Interviewer: The target is the iron (III) ABC transporter periplasmic binding protein from Pseudomonadota.

Target sequence: MTHSPWSAAGKKRLNELPKPAAGTRPLKVFVYDSGEDKPFTSGKYAMPTAIIEAAGGKNVMEAVDTSWGTTSWESVAATEPDFIILLDYQTGSGADALRHFLENHPLMKLTPAVQHHRYLKLQYAELTPGPANVDAVEKLARAMYPSTAK

Starting minibinder: SNNDDAMKLEVEYIDKKGKTQTIIATGIEMDSSEPDYATFTYEKDGKEKTVKLSEDDIIEMKHIN

The predicted pose of the binder on its target:
Amino acid sequence: MTHSPWSAAGKKRLNELPKPAAGTRPLKVFVYDSGEDKPFTSGKYAMPTAIIEAAGGKNVMEAVDTSWGTTSWESVAATEPDFIILLDYQTGSGADALRHFLENHPLMKLTPAVQHHRYLKLQYAELTPGPANVDAVEKLARAMYPSTAK
Amino acid sequence: SNNDDAMKLEVEYIDKKGKTQTIIATGIEMDSSEPDYATFTYEKDGKEKTVKLSEDDIIEMKHIN
């Protein structure tokens, strides 16, 4: 990422977040927006990549040269995600249906994130450029690297 | 060494009876609509268990491993 998506006030809040303990690798994060035959997810240029990196993680799809797009379940599962962000749309199935699908998918059910139930439910507005993005970074950092320091 | 080493959390909390409890959680689920809560997944006696806690219930959390 060669450009900062964060305002000066946003950068200050991000610099104050707890950091992962020294020597830990970044947790690998998959963003699941929708799709059952193929997942719809965030690639290199979308805001979720910036959010994940700011929270101390790594987007498993960051090498995909797009903002949002589809990929294969085989590709996602091969990355072995540690943590999954679920889009919680207000209509229909919502994030719980996405989680249920992953838990029954023959490849995804074997990933560390699904085996250990490591999820963050976020709204679409939290993952697209807007005022909630720093809040989303804080929520993700607390889920991935929880601590008692405030 | 296995894939659950990526996240292991020692969570110390006060239960609804006011007693201090400690678990080793390997999973966490959070929901932005309930930002003060987290549901932790842990193992007890070979069985998977969950507990939903608010920030006020939690005394301490440590990432271990």

Designer: All structures and binding outcomes here are computer predictions, not measurements.

Interviewer: What do binder mutations K17D and S33Q do? Neither loop residue has a steady target contact.

Designer: They are predicted to improve binding, and this design becomes the baseline. Q33 hydrogen bonds to target Q123, although binder I28 loses contact with target A143. D17 has no steady partner, so Q33 is the likelier contributor, but neither is tested alone.

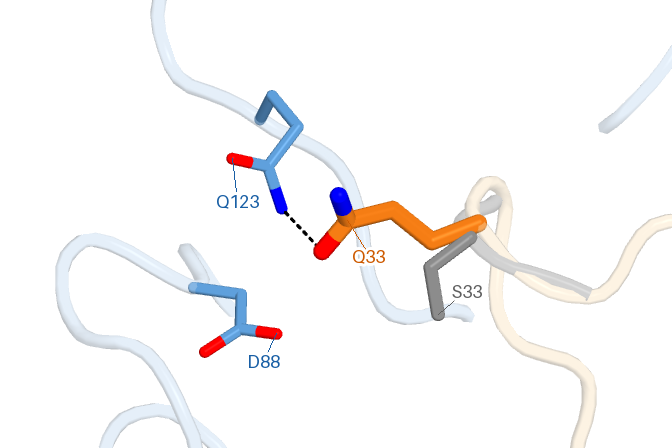
S33Q near target D88 and Q123, with the old side chain gray, the new one orange and target residues blue. Only one of the repeated predictions is pictured each time, with dashes for its possible hydrogen bonds; the discussion ignores those that don't recur across predictions.

Interviewer: What about A6V and I58H? Both are in loops, where A6 has no steady contact and I58 grazes target T148.

Designer: Predicted binding is greatly reduced. V6 settles against target H116, while binder T26 loses its hydrogen bond and packing there, suggesting competition for that histidine. H58 makes no lasting contact.

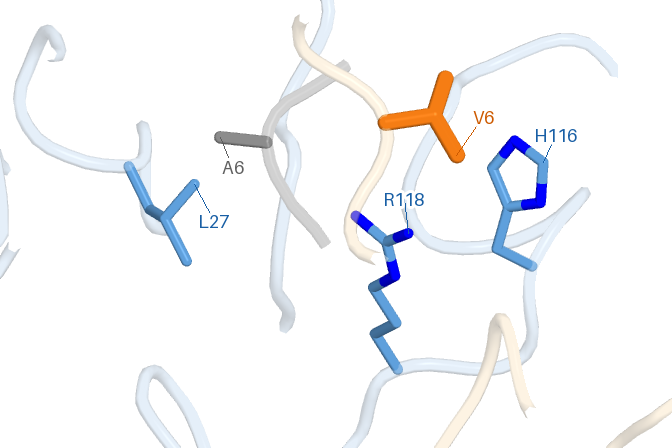
A6V with target L27, H116 and R118.

Interviewer: And D4V with Q33N? Loop residue D4 has no steady partner, while Q33 bonds to target Q123.

Designer: That design is a poorer predicted binder. The shorter N33 hardly reaches target Q123, and V4 contacts target H116 as binder T26 loses it. Either loss could matter.

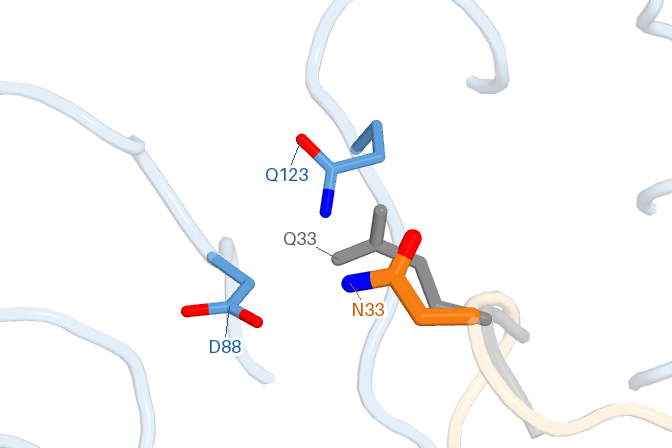
Q33N beside target D88 and Q123.

Interviewer: Suppose Q33A comes with I28M. On strand 2, I28 rests against target F83 and forms backbone hydrogen bonds with target H117 and Y119.

Designer: The pair is predicted to impair binding severely. M28 keeps the backbone bonds but trades target F83 for A143 and P146, and A33 loses target Q123. Binder M7 and T26 also lose target M144 and H116, respectively, so methionine may unsettle its neighbours.

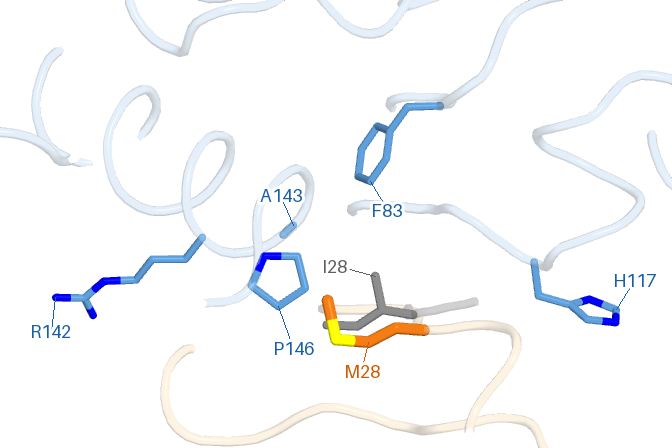
I28M among target F83, H117, R142, A143 and P146.

Interviewer: How do L9M, I28N and H63M fare? I28 contacts target F83, while L9 on strand 1 leans on target P146, which H63 on strand 5 only brushes.

Designer: Predicted binding is sharply reduced, and the binder cannot be placed reliably. A polar asparagine probably suits that hydrophobic patch poorly, though the other mutations may contribute.

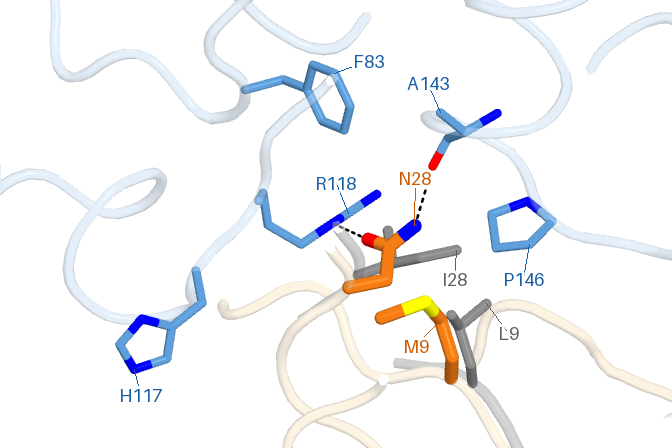
I28N and L9M with target F83, H117, R118, A143 and P146.

Interviewer: What if I28M is paired with D5E, keeping Q33? Loop residue D5 only skims target R118.

Designer: This is a much poorer predicted binder. E5 has no steady contact, M28 again leaves target F83, and binder M7 and T26 suffer the same losses. The repetition points toward methionine, without isolating it.

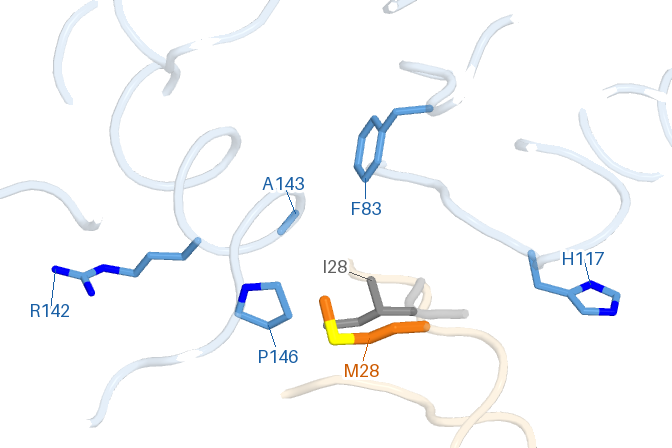
I28M alongside target F83, H117, R142, A143 and P146.

Interviewer: What happens with D31K and I58E? D31, on strand 2, lies against target K121 but near the like-charged target D88. I58 grazes target T148.

Designer: They are predicted to diminish binding greatly, leaving no dependable pose. Lysine might relieve repulsion from target D88 only to meet it from K121, but there are no contacts to confirm that.

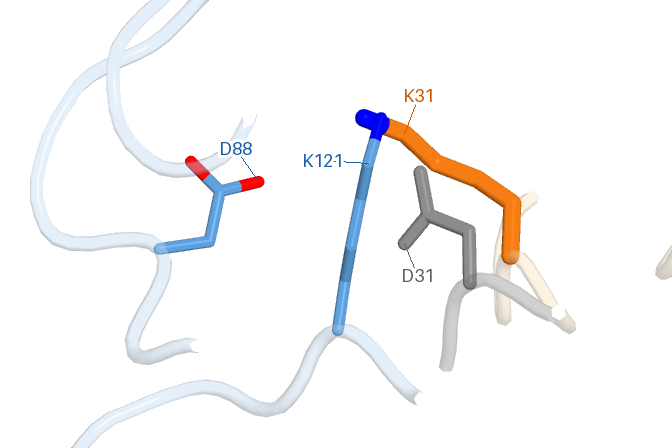
D31K laid onto the baseline's pose, with target D88 and K121.

Interviewer: And Q33T with E60Y? Q33 bonds to target Q123, and E60 on strand 5 brushes target T148.

Designer: Predicted binding is reduced. T33 still touches target Q123 but lacks the hydrogen bond, a possible cost, while Y60 stays marginal.

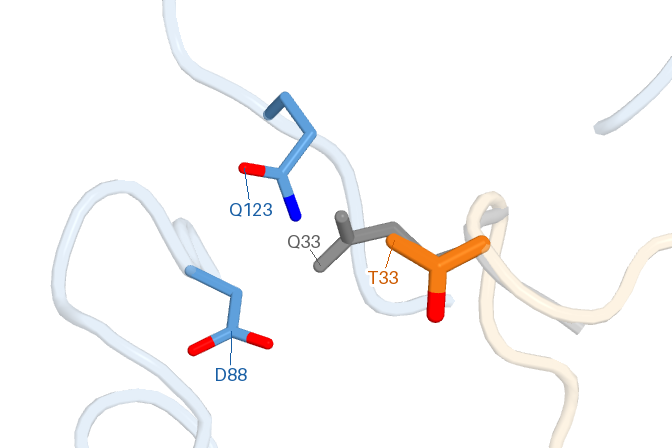
Q33T near target D88 and Q123.

Interviewer: Take D5E, T26D and E55Q. D5 skims target R118, T26 on strand 2 bonds to target H116 and R118, and loop residue E55 forms a salt bridge with target R142.

Designer: Together they are predicted to impair binding strongly. D26 keeps its backbone bond to target R118 but loses H116, and neither E5 nor Q55 holds a partner. Binder D4 also approaches the like-charged target D82. The lost histidine contact echoes earlier designs and is one plausible cause.

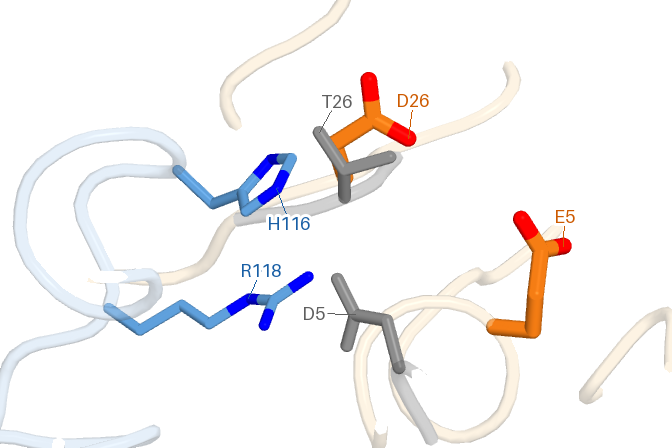
T26D and D5E with target H116 and R118.

Interviewer: What about F40L and E55D? F40, on strand 3, has no steady target contact, and E55 has that salt bridge.

Designer: This is a better predicted binder, and both mutations carry forward into the baseline. Neither new residue contacts the target steadily here, so the contacts don't explain the gain.

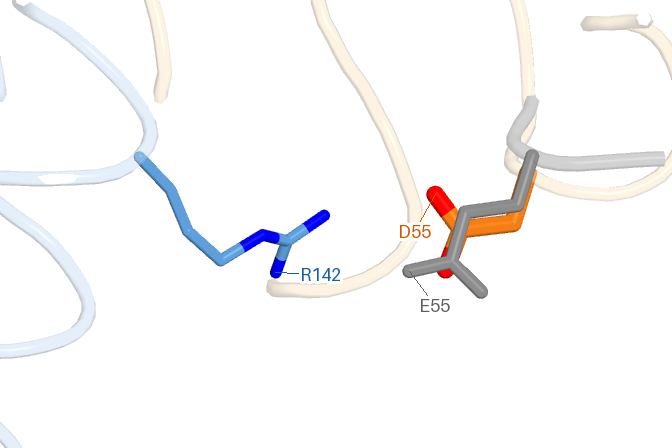
E55D beside target R142.

Interviewer: How about T26H and P35S? T26 bonds to target H116, and loop residue P35 lightly touches target R142.

Designer: Predicted binding is essentially unchanged, so the baseline stays. H26 lies against target H116 without the hydrogen bond. S35 adds a backbone bond to target R142, and binder Q33 regains a bond to target Q123 that this baseline lacks. These changes may offset each other.

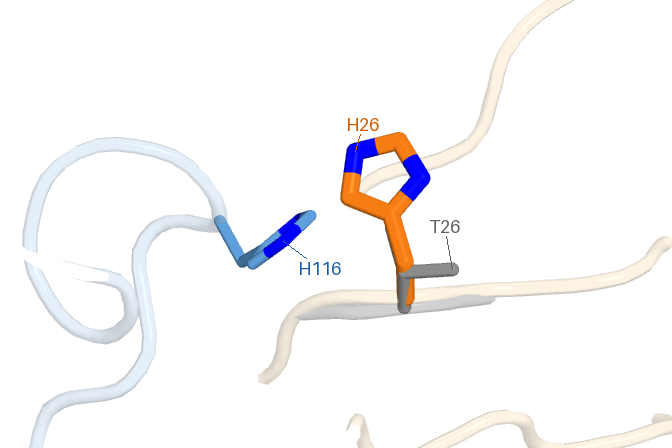
T26H next to target H116.

Interviewer: What do I28Y, Q33N and M61L give? I28 touches target F83 and Q33 touches target Q123. M61, on strand 5, meets target P146 and bonds through its backbone to T148.

Designer: They are predicted to diminish binding. N33 bonds to target Q123 and L61 retains target P146, but Y28 loses target F83 and the backbone bond to Y119. Binder T26 loses its bond to target H116 too. The bulky ring may disturb the strand pairing.

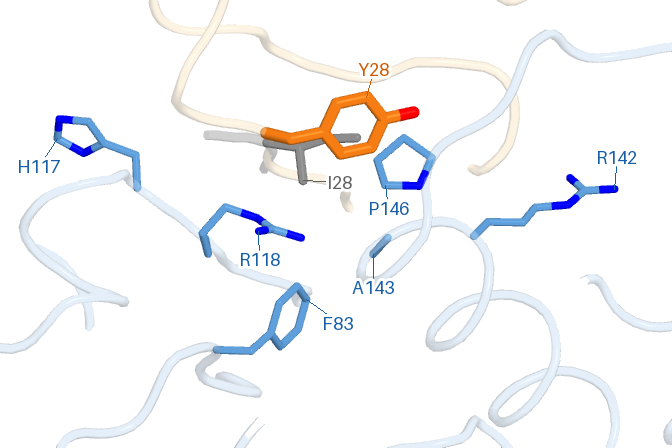
I28Y among target F83, H117, R118, R142, A143 and P146.

Interviewer: And I28L with E60S and H63Y? In this baseline I28 meets target F83, E60 touches target A149, and H63 shares a backbone bond with target P146.

Designer: The result is a poorer predicted binder. L28 shifts from target F83 toward A143 and P146, S60 has no steady partner, and Y63 touches target S147 instead. Binder M7 loses target F83 and M144, and binder T26 its bond to target H116. Isoleucine's branching near the backbone may matter as well as its hydrophobicity.

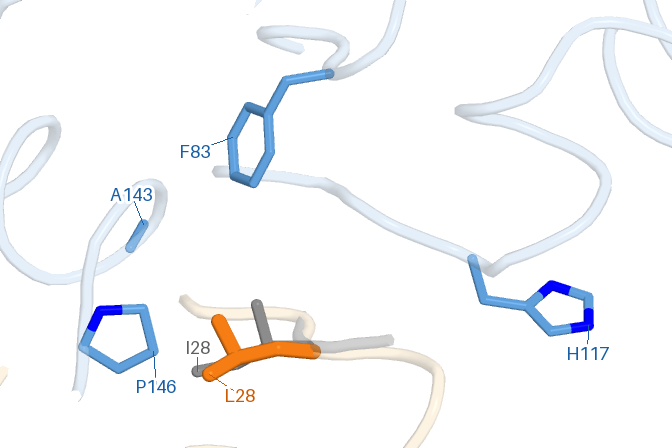
I28L with target F83, H117, A143 and P146.

Interviewer: What of A6V with E29R? A6 has only glancing contacts. E29, on strand 2, lies against target Y119 and forms salt bridges with target R99 and K121, near the acidic target D96.

Designer: Predicted binding is far lower, with no trustworthy placement. Arginine may be repelled by the two basic residues, but A6V also appears in an earlier design that fares badly.

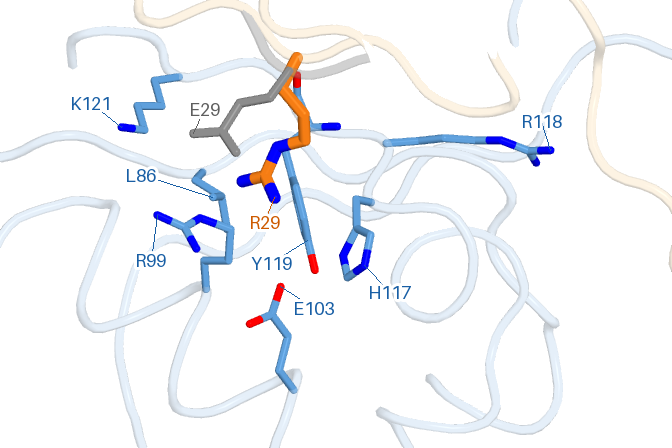
E29R laid onto the baseline's pose, with target residues including R99, Y119 and K121.

Interviewer: How do Q33S and H63Q compare? Q33 touches target Q123, and H63 has its backbone bond to target P146.

Designer: They leave predicted binding about the same and are not kept. S33 has no steady contact, and Q63 only grazes target Y145 and P146, so the old contacts seem dispensable here.

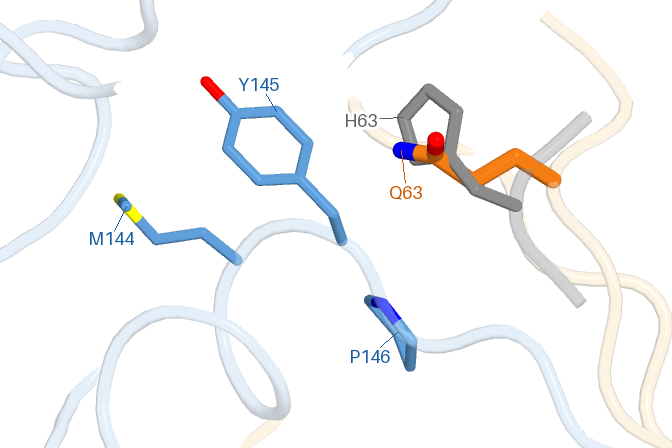
H63Q near target M144, Y145 and P146.

Interviewer: Consider I28Q, beside target F83, with S32Y. Loop residue S32 hydrogen bonds to target E126 and the K121 backbone, nestling against target L122 and K139.

Designer: This design is a far poorer predicted binder, and its pose is uncertain. Tyrosine may be too large for serine's niche, and glutamine too polar for isoleucine's, but their effects cannot be separated.

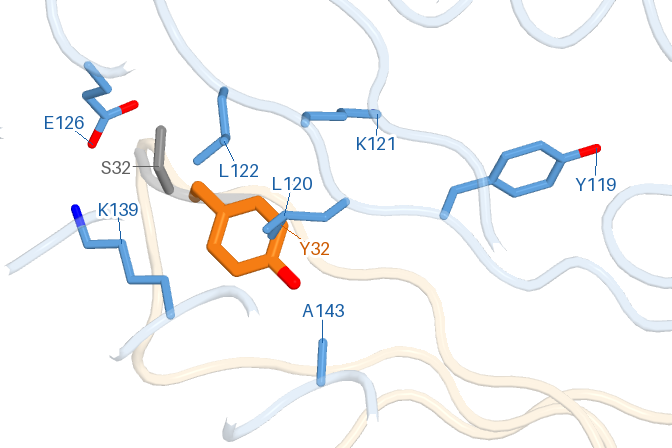
S32Y laid onto the baseline's pose, with target residues including K121, L122, E126 and K139.

Interviewer: What about E29L, I59R and M61L? E29 has salt bridges to target R99 and K121. On strand 5, I59 and M61 form backbone bonds with target K150 and T148, respectively.

Designer: They are predicted to boost binding and join the baseline. L29 gives up the salt bridges but stays against target Y119. Both strand 5 residues lose their backbone bonds, though L61 retains target P146. Binder D4 gains a salt bridge with target R118, and binder S32 and Q33 gain hydrogen bonds to target K139 and Q123. Leucine may suit the tyrosine ring while avoiding repulsion from target D96, though no single mutation can take the credit.

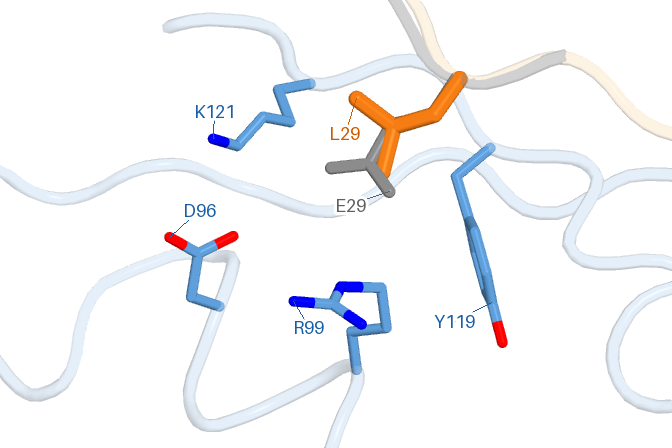
E29L with target D96, R99, Y119 and K121.

Interviewer: Which design is best overall?

Designer: That one, carrying K17D, E29L, S33Q, F40L, E55D, I59R and M61L. It is a far better predicted binder than the start, with a confidently modelled interface.

Final sequence: SNNDDAMKLEVEYIDKDGKTQTIIATGILMDSQEPDYATLTYEKDGKEKTVKLSDDDIRELKHIN

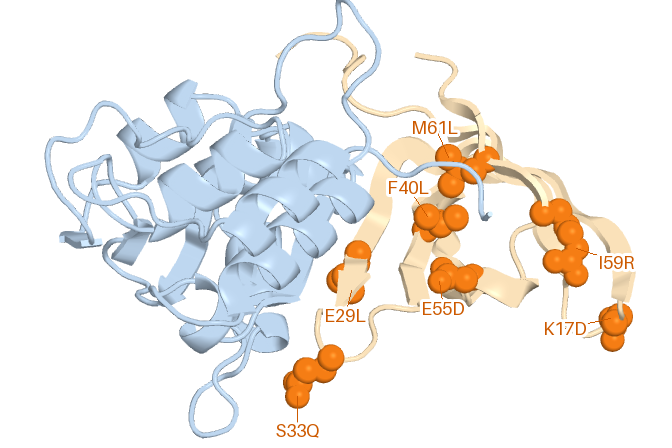
The final complex, with the target pale blue, the binder pale orange and side chains that differ from the start as orange spheres.

Interviewer: So what does this target want from a binder?

Designer: The predictions favor backbone pairing of binder residues 28, 30 and 32 with target H117, Y119 and K121. Mutations always come in groups here, so side chain preferences are inferences. Isoleucine at 28, against target F83, is the most consistent, since every design replacing it fares worse. The favored binder also has a small, polar S32 bonding to target E126, and hydrophobic L29 and M30 against target Y119 and A143. Position 26 should keep touching target H116, as threonine and histidine do.

Around that core, binder L9 and L61 cover target P146, and binder Q33 reaches target Q123, though that contact seems optional. The predictions argue against positive charges at binder 29 or 31, bulk at 32, aspartate at 26, and valines at 4 or 6 that may compete for target H116.